# Shaping a helical minibinder against a SpoIIAA-like protein

The target is a SpoIIAA-like protein from Flavobacteriaceae. The site of interest spans helices and neighboring loops, where hydrophobic side chains lie among serines and asparagines. A 64-residue minibinder meets this surface with two helices joined by a loop.

Target sequence: MTKIINIDIGYVSIFDNYIIMEIDQGVIVTKEHNQLLVDIVDKFYKDKGVVYISNRKNSYSVNPSVYYETNKIKNIIGLAVVSENGMAVSNAEIEKLFFNKPFEIFSNLEDAKKWANKLYKKMKKN

Starting binder: MTPEQRREVRRLERIAARLIPQVKALGKKLKEDPEDEEVERQLFAVFRRLQRVHQQIEDVEEAA

The predicted pose of the binder on its target:
Amino acid sequence: MTKIINIDIGYVSIFDNYIIMEIDQGVIVTKEHNQLLVDIVDKFYKDKGVVYISNRKNSYSVNPSVYYETNKIKNIIGLAVVSENGMAVSNAEIEKLFFNKPFEIFSNLEDAKKWANKLYKKMKKN
Amino acid sequence: MTPEQRREVRRLERIAARLIPQVKALGKKLKEDPEDEEVERQLFAVFRRLQRVHQQIEDVEEAA
Repeated sequence: MTKIINIDIGYVSIFDNYIIMEIDQGVIVTKEHNQLLVDIVDKFYKDKGVVYISNRKNSYSVNPSVYYETNKIKNIIGLAVVSENGMAVSNAEIEKLFFNKPFEIFSNLEDAKKWANKLYKKMKKN
Repeated sequence: MTPEQRREVRRLERIAARLIPQVKALGKKLKEDPEDEEVERQLFAVFRRLQRVHQQIEDVEEAA
């Protein structure tokens, strides 16, 4: 089941084991946007684990310190960044240093989805 | 790319190489004291500058 939510900074796609966040061009992601993520996870996943997939179709900015708050969201069991842009991959490698859970970078969305499902299955204890 | 464009990319890459250790160092400091607002502000500023440098490299390469 897929649901798409229009939020003020972009779009969130809801799947069984992962969410896909696509942020609008030129947005600056802040700690306040972390609360939006908390609200979405609470509403659609409650106590279930979920992988956050950042599908970076657009250029936007994030303060890496935001990941210290994202680390506190227990339902988020991992994070994937999807970008075809080599410079964006270089930025994401730096962002990875601030996240304390599984964090992987992919060149295409399908590989990120496969990784997310695999991670979810691994984290599920039956 | 022209020789001039290649030279510009190398200049930008050297700037990025200087910024990356600063981001890492500030991140480590902030991890040790998460409430240090000055370090958080400095981290964001340096990371934004790094992002801008990377965008400039991309812009030069796309124009080539």

All structures and binding outcomes here are a model's predictions, and none has been measured in the lab. Each candidate makes one substitution in the best design so far and is compared with that design.

## Along the second helix

The first candidate carries F44I, and the model finds it less likely to bind than the starting design. The binder's F44, on the second helix, rests against target loop residues I28, V62 and N63. With isoleucine there, the binder cannot be placed reliably. Isoleucine is hydrophobic too, but it may lack the breadth and reach of the ring.

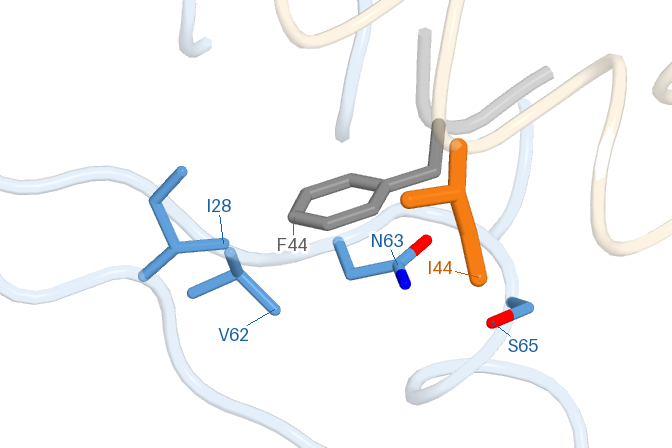
F44I beside target I28, V62, N63 and S65, with the old side chain in gray, the new one in orange and target residues in blue. Only one of the repeated predictions is pictured each time, with dashes for its possible hydrogen bonds; the text follows the consensus of the predictions, so the two can differ.

H54R also lowers the predicted chance of binding. Farther along the same helix, H54 lies against target M87 and hydrogen-bonds to target N91. The arginine variant has no trustworthy pose, so its contacts are unknown. A long, flexible, charged side chain plausibly struggles to do both jobs of the compact ring.

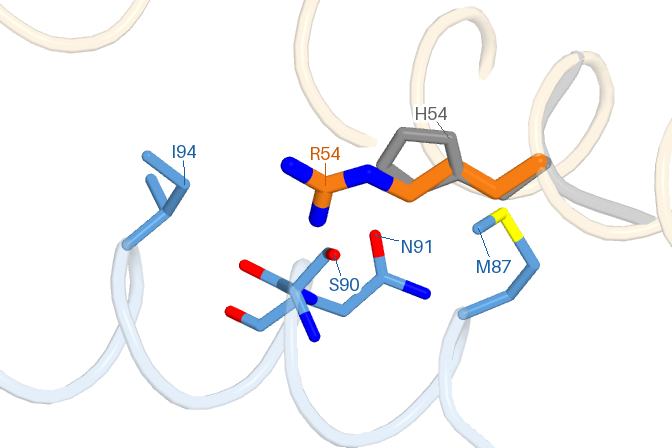
H54R, with the variant laid onto the earlier design's pose, near target M87, S90, N91 and I94.

With L50P, the design is less likely to bind, by the model. The binder's L50 only grazes target N91 and I94, yet replacing it leaves the complex uncertain. Proline lacks the backbone hydrogen-bond donor a helix needs, so it may distort the second helix as well as remove a nonpolar side chain.

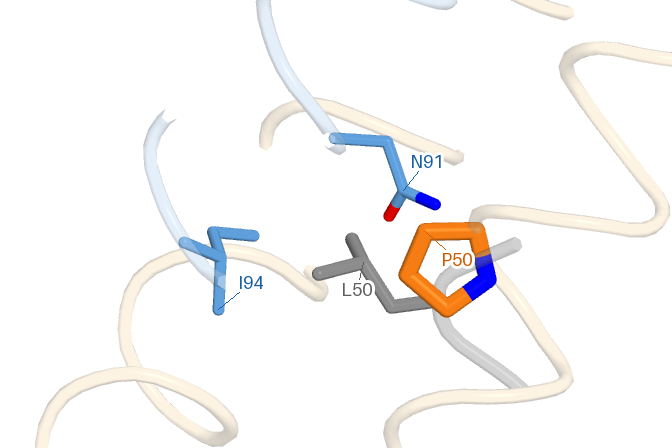
L50P next to target N91 and I94.

The model judges L43A less likely to bind. From the second helix, L43 presses against target S65 and F98, whereas the alanine variant finds no dependable placement. A lone methyl group probably leaves empty the space that leucine fills.

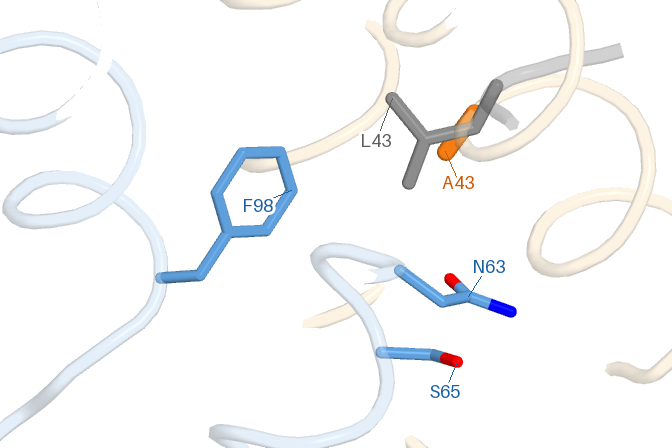
L43A with target N63, S65 and F98.

Q55K leaves the predicted likelihood of binding about the same. Neither glutamine nor lysine keeps a consistent contact with the target from this spot late in the second helix, which may be why the added charge matters little. The binder keeps Q55.

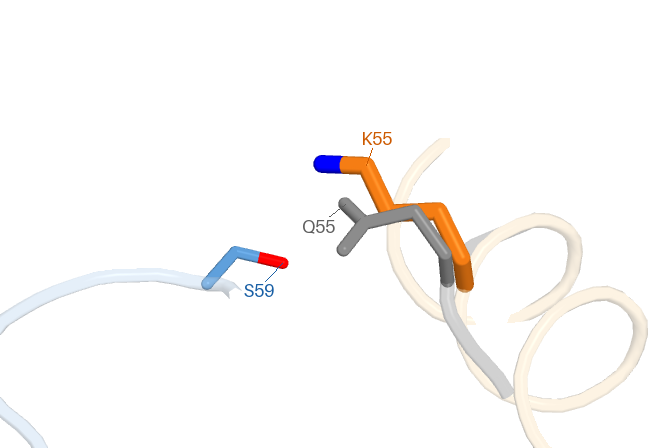
Q55K shown with target S59.

Next comes H54L, which is predicted to be less likely to bind. Histidine's contacts with target M87 and N91 again give way to an uncertain pose. Leucine could suit a methionine neighbor, but its side chain cannot hydrogen-bond to N91. Taken with the arginine result, this suggests that the position needs histidine's combination of shape and polarity.

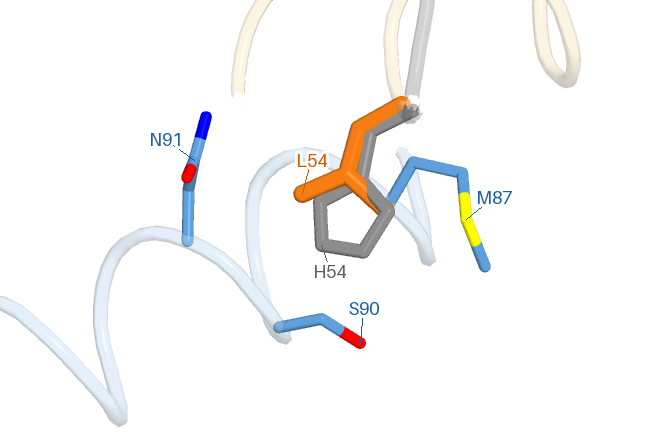
H54L among target M87, S90 and N91.

## The connecting loop

P34L makes the design more likely to bind, according to the model. In the loop between the binder's helices, P34 has no lasting contact with the target. Leucine reaches target Y68, a ring already met by the binder's first helix, and the extra nonpolar contact may explain the gain. P34L is carried forward in the best design so far.

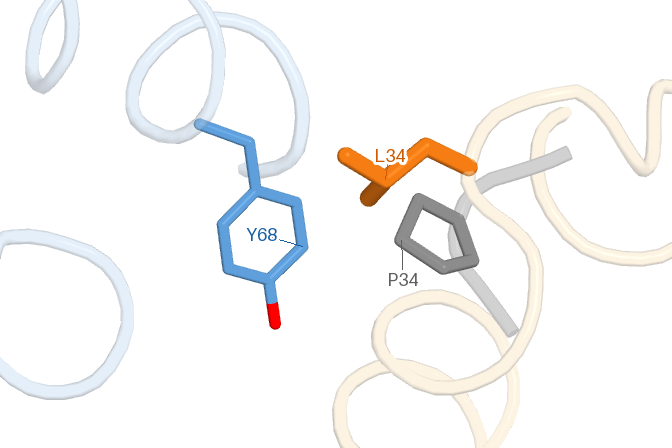
P34L beside target Y68.

## Around target I94 and F98

The candidate with L50K is less likely to bind in the model's view. Leucine's light touch on target N91 and I94 is replaced by a complex too uncertain to interpret. Lysine is comfortable in helices, so backbone disruption is unlikely to explain both results at this position. A charge may be unwelcome so close to the hydrophobic I94.

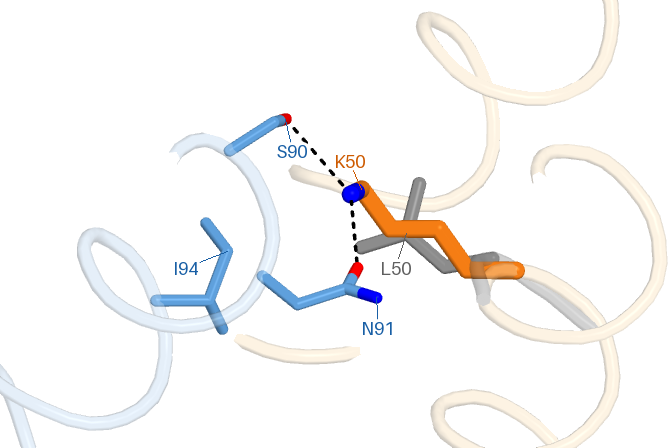
L50K near target S90, N91 and I94.

For I20V, the predicted chance of binding is essentially unchanged. On the binder's first helix, both isoleucine and valine sit against target I94. The contact seems to tolerate the loss of one carbon, but with nothing gained, I20 stays.

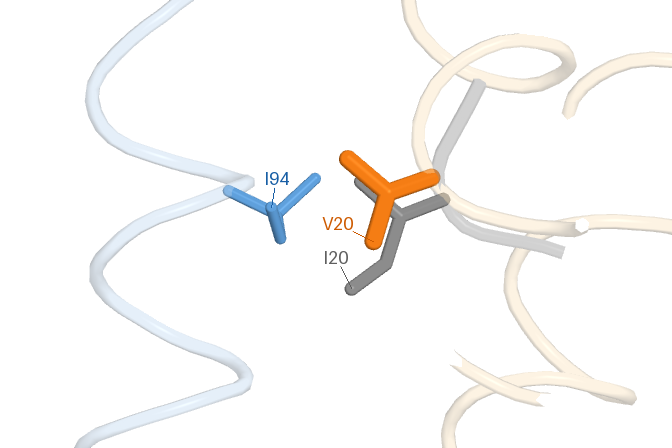
I20V next to target I94.

L43H is far less likely to bind, by the model. Where leucine fits against target S65 and F98, histidine yields no credible arrangement of the two proteins. Its flat, polar ring may be a poor replacement for a branched hydrocarbon. Alongside alanine, it suggests that binder position 43 needs both bulk and nonpolar character.

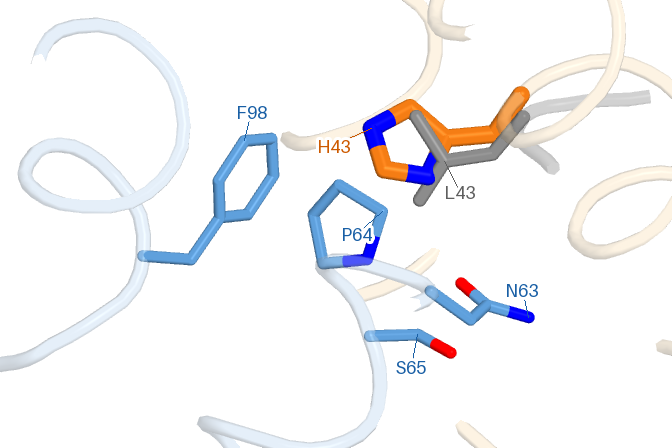
L43H with target N63, P64, S65 and F98.

F47A sharply reduces the modelled likelihood of binding. In the middle of the binder's second helix, F47 touches target P64, N91, I94 and E95, spanning two target helices. The alanine variant cannot be positioned with confidence, probably because removing the ring hollows out the center of the interface.

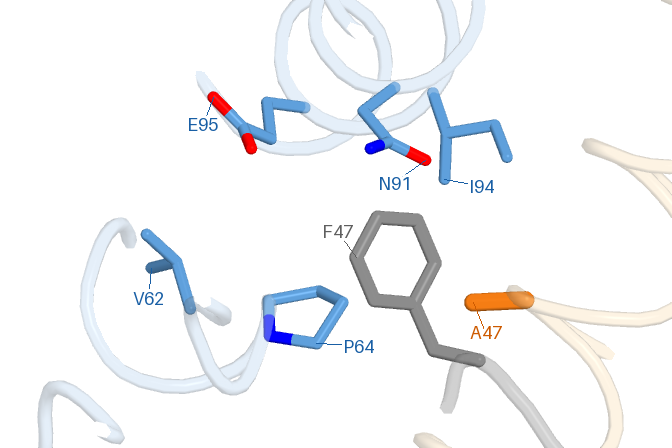
F47A among target V62, P64, N91, I94 and E95.

## The second helix and the target's loops

With E58N, the model finds binding about as likely as before. Near the end of the second helix, E58 only brushes target N85 and M87 in the best design so far. Asparagine settles against M87, but that closer contact brings no clear benefit, and E58 is retained.

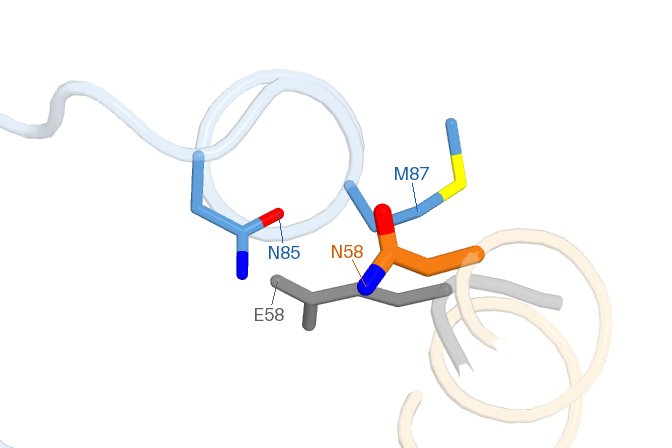
E58N beside target N85 and M87.

Q51E raises the predicted chance of binding. The binder's Q51 makes only glancing contact with target Y60, S61, V62 and N91. Glutamate hydrogen-bonds to S61 and to the backbone of V62, while lying against S61 and N91. It is nearly the same size as glutamine but offers two accepting oxygens, which may better match the donors on this loop.

Other contacts appear too: binder E40 with target K31, binder L43 with target P64, and binder L50 with target I94. Q51E joins P34L in the best design so far.

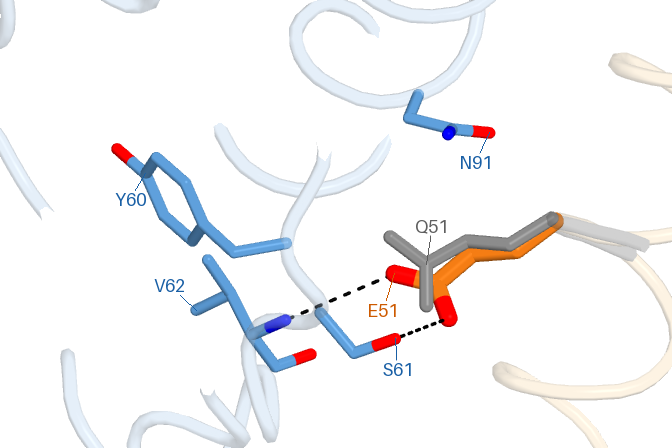
Q51E with target Y60, S61, V62 and N91.

The E40D candidate is more likely to bind, by the model. Early in the second helix, E40 lies against target K31 and S65, forming a salt bridge with the former and a hydrogen bond with the latter. Aspartate gives up the salt bridge and hydrogen-bonds to both N63 and S65 of the target. The shorter side chain may hold its carboxylate in a better place for that pair.

Meanwhile, binder F47 picks up contact with target N91, and binder L43 loses its contact with target P64. E40D is kept along with P34L and Q51E.

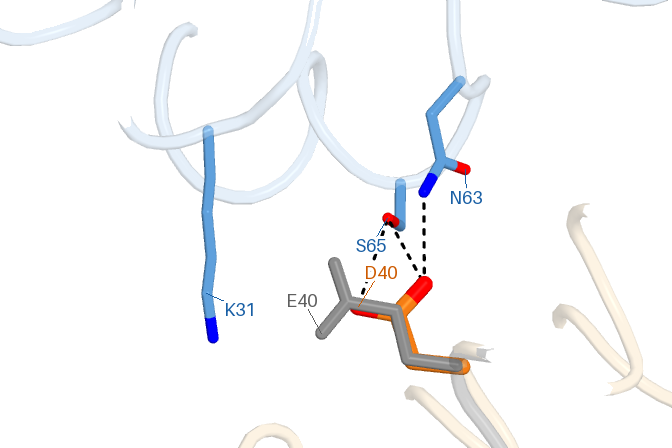
E40D near target K31, N63 and S65.

F44N leaves the design far less likely to bind, the model predicts. In the best design so far, F44 rests on target I28 and N63, and asparagine keeps only the N63 contact. Binder D40 trades its hydrogen bond to N63 for a salt bridge with target K31, while binder R48 gains a hydrogen bond to N63. These polar contacts apparently cannot make up for the lost packing on I28. As with isoleucine, the likely problem is the missing aromatic ring, and F44 stays.

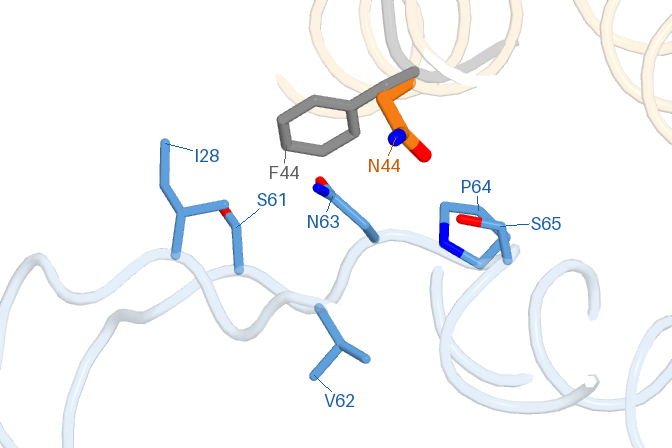
F44N among target I28, S61, V62, N63, P64 and S65.

## The first helix at target Y68

K31L makes no appreciable difference to the predicted likelihood of binding. The binder's own K31, on the first helix, leans on target Y68, and leucine does the same. The hydrocarbon part of lysine may already supply what this contact needs, and the substitution is not carried forward.

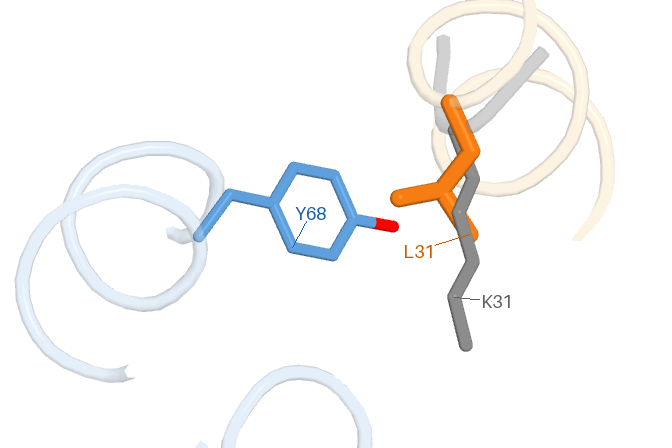
The binder's K31L beside target Y68.

## The whole interface

The best design overall combines P34L, E40D and Q51E. By the model, it is far more likely to bind than the starting design, and its interface is predicted with confidence.

Final binder: MTPEQRREVRRLERIAARLIPQVKALGKKLKEDLEDEEVDRQLFAVFRRLERVHQQIEDVEEAA

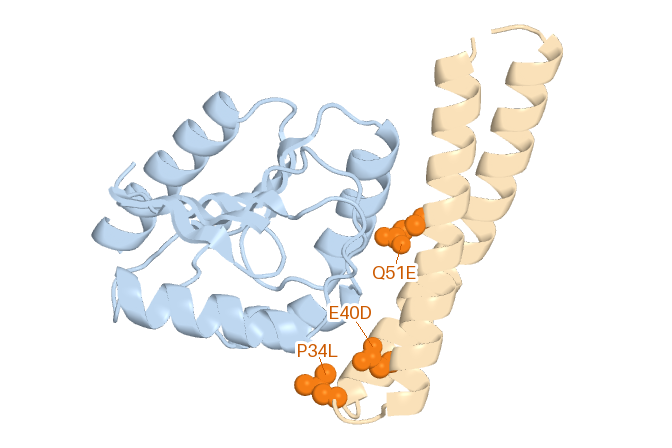
The final complex, with the target in pale blue, the binder in pale orange and the side chains that differ from the start as orange spheres.

For this target, the predictions favor a hydrophobic center on the binder's second helix: L43 against target S65 and F98, F44 against target I28 and N63, and F47 between target P64 and I94. Leucine is also preferred at position 50, beside target I94. Around that center, they favor closely fitted polar groups: aspartate at 40 for target N63 and S65, glutamate at 51 for target S61, and histidine at 54 for target M87 and N91. In the binder's loop, a leucine at 34 adds packing on target Y68.

Binder positions 20, 31, 55 and 58 each tolerate the one alternative tried. The predictions argue against shrinking L43 or F47 to alanine, putting histidine at 43, exchanging the F44 ring for a smaller side chain, placing proline or lysine at 50, and replacing H54 with arginine or leucine.